A minibinder against an ATPase from Tetragenococcus

The surface covered by this binder, on an ATPase from Tetragenococcus, combined parts of helices, strands and loops, with aromatic side chains lying among charged ones. The binder was a chain of 63 residues, with an N-terminal loop and three helices. All structures and outcomes here come from a structure prediction model, and real binding may differ.

Target sequence: MEENFYFKGSTLQVEYSLTIPVDTNIVWDHLTKTEDIAKWFQEIETGELKPDGYMLFRLPDSEITMPILSFIQDSEIAYEWGGIGSVRFKLTPISEGTKLDFYESLPEDFSHRIRDITGWSLALERLKQTILGKQTTFDMDKFQETENRYREMINNLKL

Starting binder sequence: MSRDDYYPEEAAKKVAEAYLEELKEAAKKGEEAALDFIRDMYMIFGKKAYKELKKQLKEILKQ

The binder's loop and first helix lay against target Phe138 and Met140. Its second helix ran from target Phe57 and Trp81 to His112, Arg115 and Phe143, and its third touched Pro60. Each variant was made from the working design, the best so far, and compared with it.

The first variant combined D5S, Y6F and A11F, and the predicted effect was strongly negative. Binder Tyr6, in the loop, had rested on target Arg126 and Thr136 through Phe138. Ala11, in the first helix, had also touched Phe138, while Asp5 had no steady partner. A bulky ring at position 11 may have crowded the site, but the variant could not be placed reliably and the cause remained open.

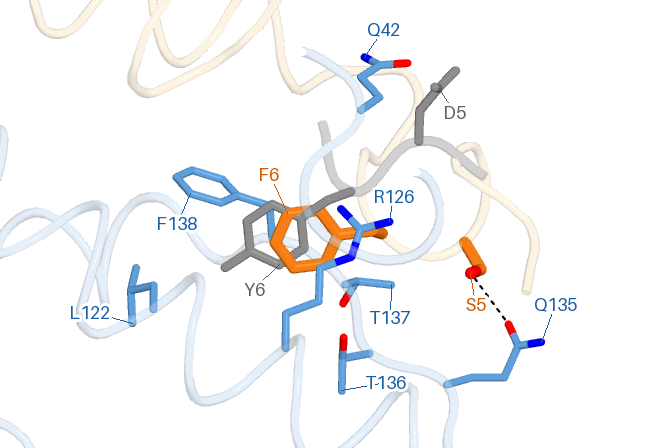
Y6F and D5S near target Arg126, Thr136 and Phe138, with old side chains in gray, new ones in orange and target residues in blue. In every panel, a dashed line is a polar contact in that particular model; only those that persist from model to model count as bonds in the text.

K47R, L53F and K55E, all in the third helix, were together computed to be favorable. Binder residue 47 went from grazing target Glu43 to grazing both Gln42 and Glu43, and positions 53 and 55 made no steady contact before or after. Elsewhere, binder Tyr19 gained a hydrogen bond to target Glu147. The mutated residues' own contacts did little to explain the gain. All three mutations entered the working design.

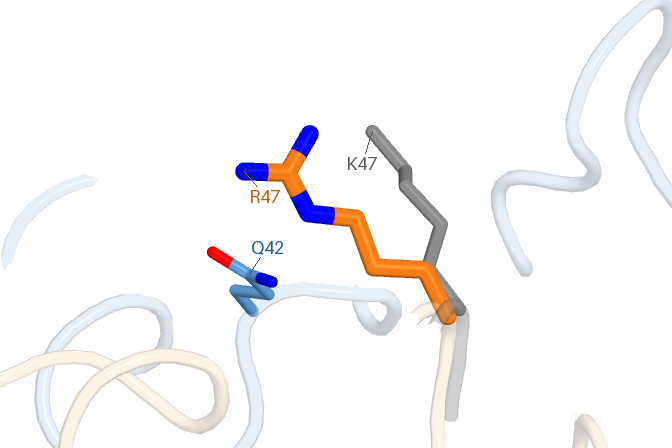
K47R beside target Gln42.

I44T, in the second helix, was predicted to be deleterious. Binder Ile44 had packed against target Arg115, Asp116 and Phe143, whereas threonine reached only Phe143, and binder Met41 also lost touch with target His112. Threonine keeps the branched shape of isoleucine but is shorter and polar, so it probably filled this space less well. Ile44 stayed.

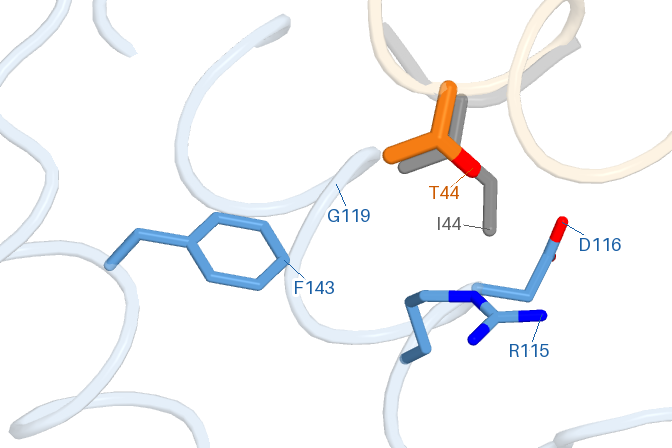
I44T among target Arg115, Asp116 and Phe143.

The predicted effect of D5E, Y6R and M43R was positive. In the second helix, binder Met43 had lain on target Phe57 and Trp81. Arginine there packed against Trp81 and Phe110, hydrogen-bonded to the Ser111 backbone and formed a salt bridge with Asp116, while binder Asp40 gained hydrogen bonds to target Ser111 and His112. In the loop, Glu5 only brushed the target, and Arg6 gave up the tyrosine's packing and put a positive charge near target Arg126. Binder Met1, Arg3 and Asp4 lost contacts too. The three mutations were carried forward together.

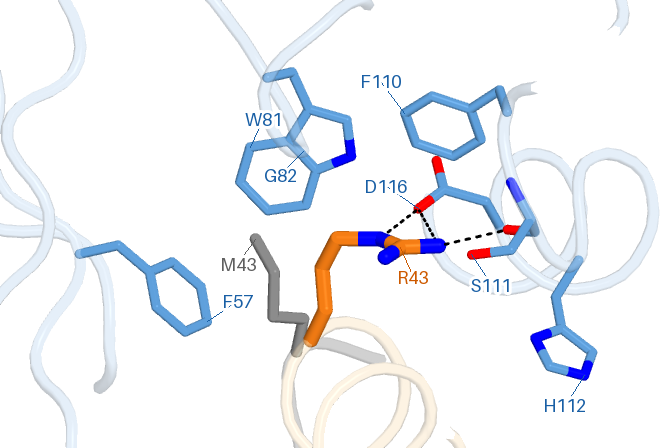
M43R with target Trp81, Phe110, Ser111 and Asp116.

Reversing one of them with R43M was computed to be unfavorable. Methionine returned to target Phe57 and Trp81, but the salt bridge and the Ser111 backbone bond disappeared, as did both hydrogen bonds from binder Asp40. This isolated the value of Arg43, which was retained. Arginine seemed to suit the site because its long chain could lie against aromatic rings while its charged tip reached Asp116.

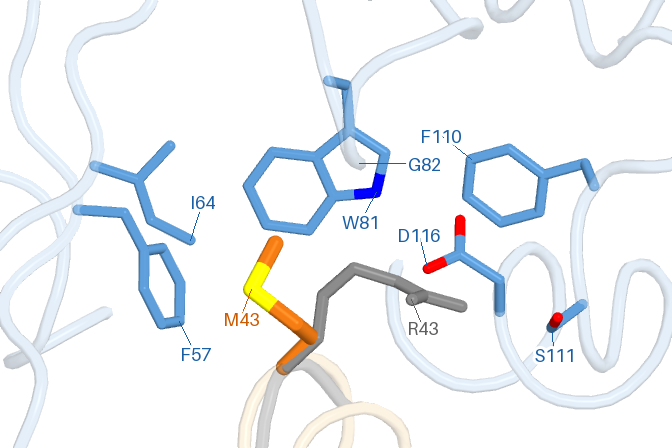
R43M near target Phe57, Trp81 and Asp116.

For Y19N, in the first helix, the predicted effect was negative. Binder Tyr19 had packed on target Arg115 and Met140 and extended its hydroxyl to Glu147. The shorter asparagine made only a hydrogen bond to Arg115. That bond, and a new contact between binder Phe45 and target Met140, apparently could not replace the ring's surface and reach.

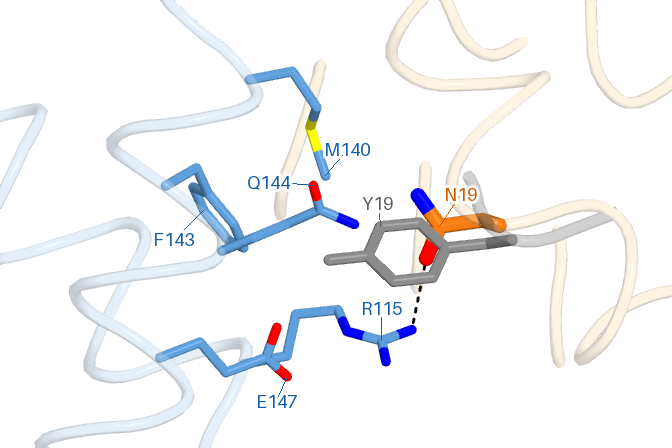
Y19N near target Arg115, Met140 and Glu147.

A variant carrying E5D, R6A and R43L was predicted to be strongly deleterious. Binder Asp5 had no steady contact, and Ala6 removed the like charge near target Arg126 but only skimmed Gln135 through Thr137. Leu43 packed on target Phe57 alone, without the arginine's polar bonds, and binder Asp40 again lost its hydrogen bonds. This resembled the methionine result, although the loop mutations may have contributed.

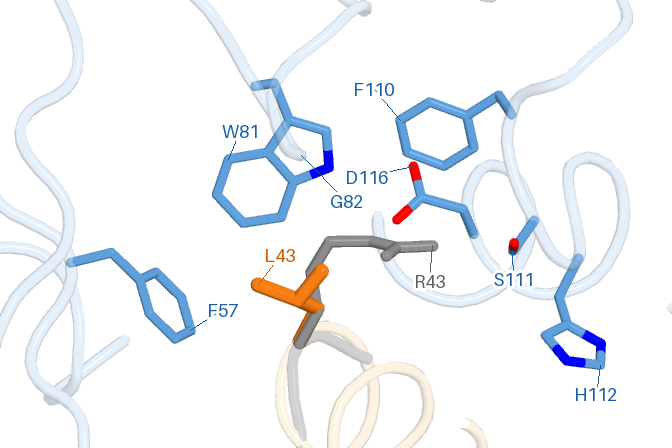
R43L among target Phe57, Trp81 and Asp116.

When R43L came with E5L and F37Q, the combination was computed to be highly unfavorable, and the model found no dependable arrangement of the two proteins. Binder Glu5 had been peripheral, but Phe37, in the second helix, had packed on target His112. The variant thus removed both an aromatic contact and the charge that paired with target Asp116, and either could have mattered.

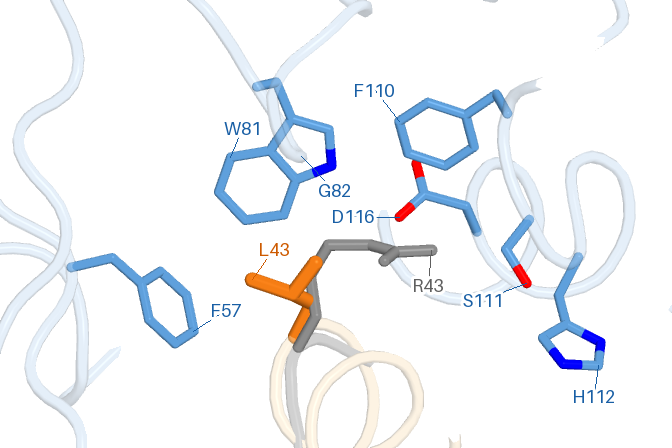
R43L beside target Trp81, Phe110 and Asp116.

Y7R, Y19A and R43K together had a strongly negative predicted effect, leaving the binder's position uncertain. The loop's Tyr7 had rested on target Phe138, and Tyr19 on Arg115 and Met140. Lysine preserved the charge at position 43, though without arginine's flat, multiply bonding tip. With two rings removed at once, the variant could not show whether lysine was an adequate substitute.

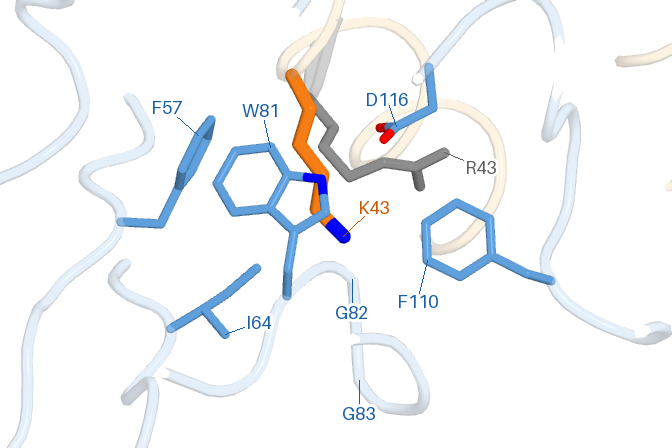
R43K near target Trp81, Phe110 and Asp116.

The set E22Y, Y42V and Y50H was predicted to be severely deleterious, and no reliable complex emerged. Binder Glu22, in the first helix, had formed a salt bridge with target Arg115. Tyr42, in the second, had packed against target Glu43, Phe57, Leu59 and Pro60 and hydrogen-bonded to the Arg58 backbone, while Tyr50, in the third, also touched Pro60. Valine has neither the reach nor the hydroxyl of Tyr42, making it one plausible cause.

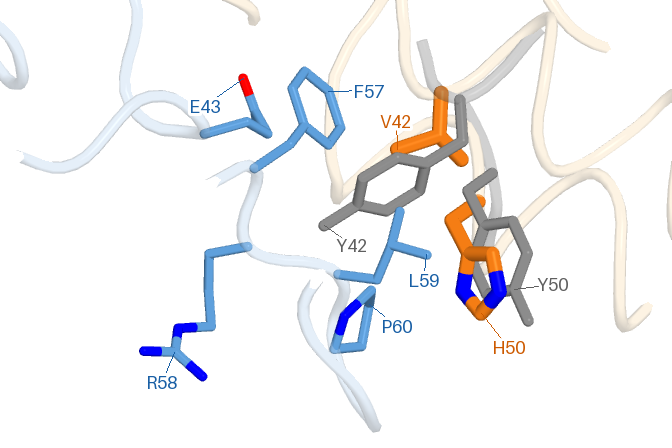
Y42V and Y50H around target Phe57, Arg58, Leu59 and Pro60.

M41I, I44L and K51E were computed to be very unfavorable as a group. Binder Met41 had lain against target His112 and Arg115, Ile44 had adjoined it on Arg115, and Lys51 had no steady partner. The two interface mutations kept hydrophobic character but changed branching, which might disturb a close fit. The modelled complex was too uncertain to confirm this.

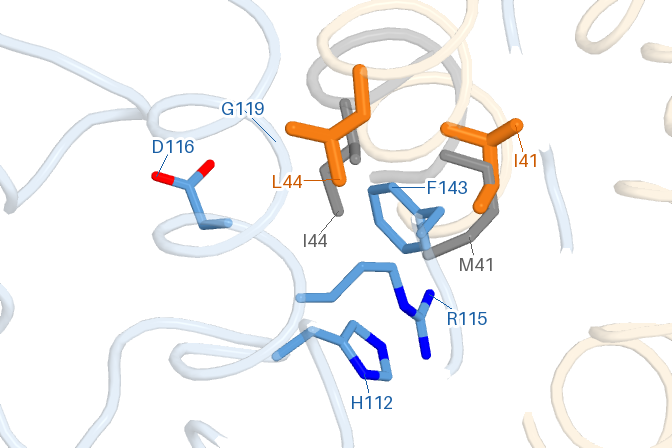
I44L and M41I near target His112, Arg115 and Phe143.

With D4H, R6Q and I44Y, the predicted effect was sharply negative, and the binder had no well-defined placement. In the loop, Asp4 had only grazed target Gln42, and Arg6 had sat near the like-charged Arg126. Tyrosine may have been too large for the space Ile44 occupied by target Arg115, Asp116 and Phe143, though its effect was not isolated.

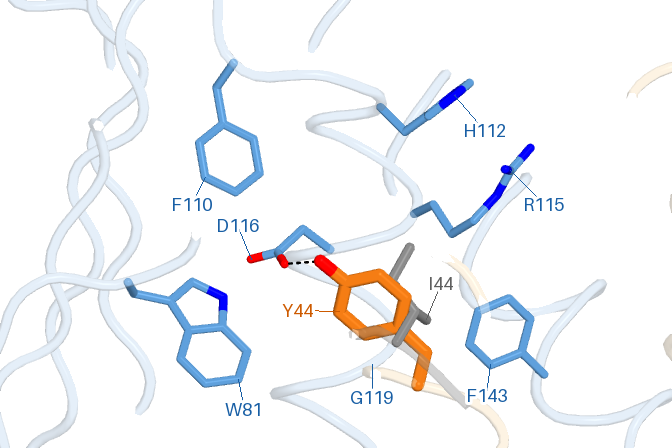
I44Y among target Arg115, Asp116 and Phe143.

The combination of R6Y, E22Y and F45V was predicted to be highly deleterious, with no trustworthy structure for the complex. It restored the loop's original tyrosine, but removed the charge of binder Glu22 and the ring of Phe45, in the second helix, which had packed on target Arg115, Phe138 and Phe143. Two partners of Arg115 changed at once, which may have masked any effect at position 6.

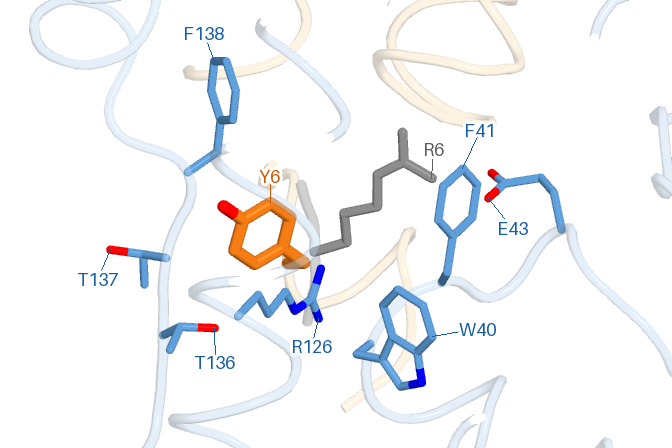
R6Y near target Arg126, Thr136 and Phe138.

R47L alone was predicted to be neutral. Binder Arg47 had made a backbone hydrogen bond with target Glu43, and leucine packed on Pro60 instead. A polar contact was apparently exchanged for a nonpolar one of similar value, suggesting a tolerant position. The working design kept arginine.

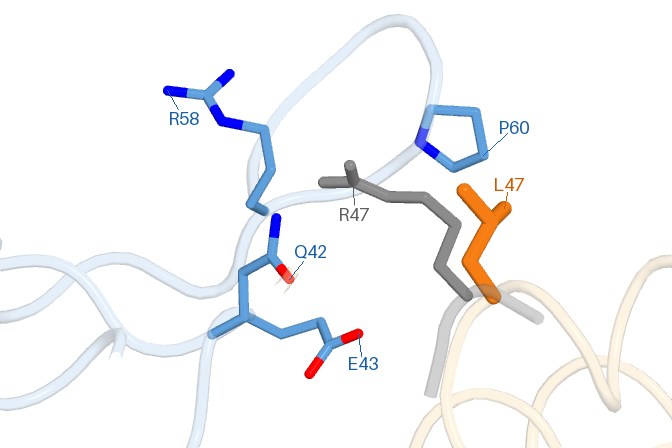
R47L near target Glu43 and Pro60.

P8Y, Y42R and F45I gave a strongly negative predicted effect, and the binder could not be positioned with confidence. Pro8, in the loop, had made no steady contact. The other two mutations removed the second helix's rings from the target patches around Phe57 and Phe143. Arginine and isoleucine probably matched those surfaces less well, but their separate effects were unknown.

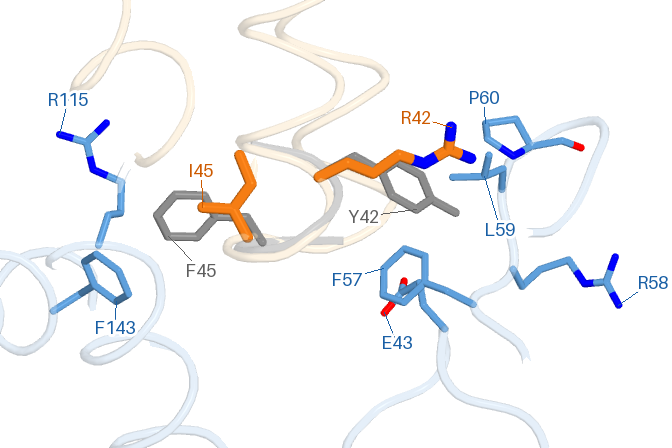
Y42R and F45I, laid onto the earlier design's pose, near target Phe57, Pro60, Arg115 and Phe143.

Introducing D4Q, E22W and R43N was computed to be markedly unfavorable, with no reliable binding arrangement. Binder Asp4 had been marginal, but the other mutations removed the charges that paired Glu22 with target Arg115 and Arg43 with target Asp116. Losing both salt bridges was a likely contributor.

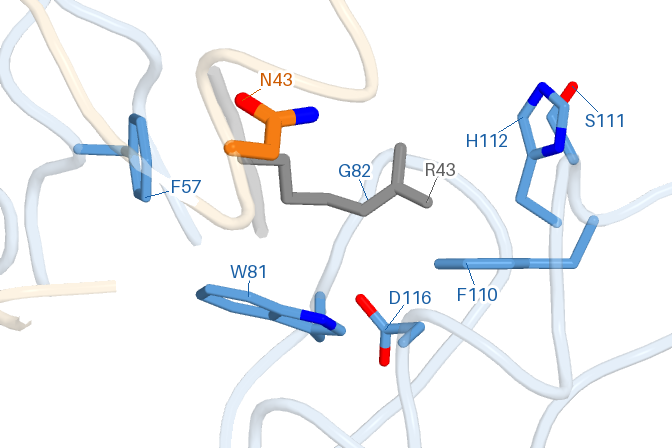
R43N near target Trp81, Ser111 and Asp116.

The single mutation F45Q was predicted to be strongly deleterious. Of the phenylalanine's three target partners, Arg115, Phe138 and Phe143, glutamine kept only Phe143. Binder Tyr19 lost its hydrogen bond to target Glu147, and Tyr42 its bond to the Arg58 backbone, although Arg47 gained one to Gln42. These scattered changes suggested that the ring helped seat the whole binder, which a flexible polar side chain could not do.

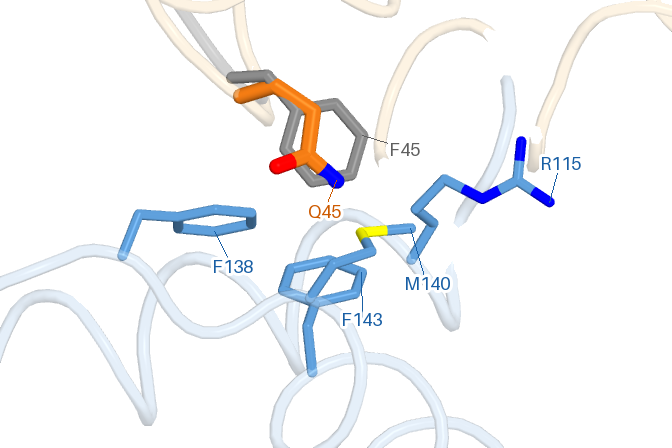
F45Q among target Arg115, Phe138 and Phe143.

R6Y on its own was predicted to be beneficial. Tyrosine removed the like charge beside target Arg126 and packed against that residue, Thr136, Thr137 and Phe138. Binder Met1 also gained contacts with target Lys39, Arg126 and Thr130. These gains apparently outweighed the loss of binder Asp40's bond to Ser111, Ile44's contact with Phe143 and Phe45's with Phe138. The mutation was kept, and it suggested that Arg6 had been a cost hidden within a favorable set.

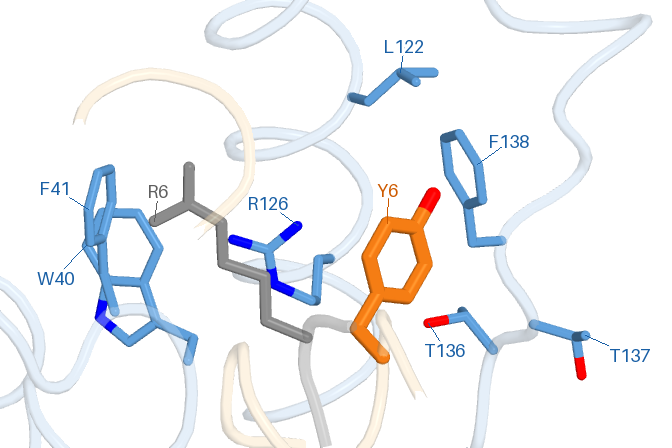
R6Y against target Arg126, Thr136, Thr137 and Phe138.

This variant was the best overall. It differed from the start by D5E, M43R, K47R, L53F and K55E, had a confidently modelled interface, and was computed to be far more favorable than the starting binder.

Final binder sequence: MSRDEYYPEEAAKKVAEAYLEELKEAAKKGEEAALDFIRDMYRIFGRKAYKEFKEQLKEILKQ

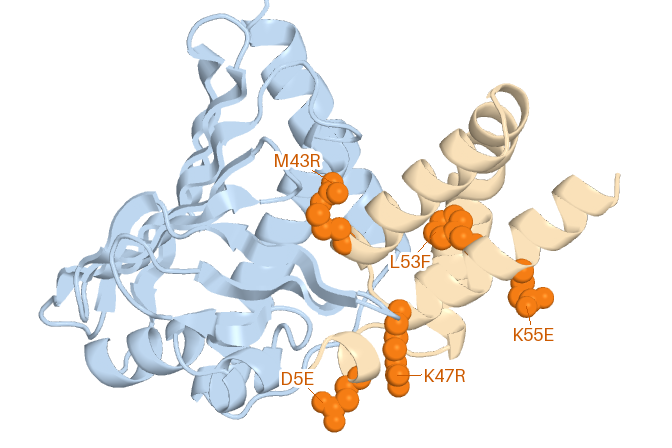
The final complex, with the target in pale blue, the binder in pale orange and side chains that differ from the start as orange spheres.

For this target, the predictions favored an interface built on the binder's second helix and supported by its first helix and loop. Single mutations supported arginine at position 43, lying on target Trp81 and pairing with Asp116, and hydrophobic isoleucine at 44. They also supported aromatic rings at 45 by target Arg115 and Phe143, at 19 by Met140 and Glu147, and at 6 by Arg126 and Phe138. Binder Tyr7, Glu22, Phe37, Met41, Tyr42 and Tyr50 appeared worth keeping, though they were changed only in combinations, while position 47 accepted arginine or leucine. The predictions disfavored a positive charge at 6, an uncharged side chain at 43, and smaller polar residues at 19, 44 and 45.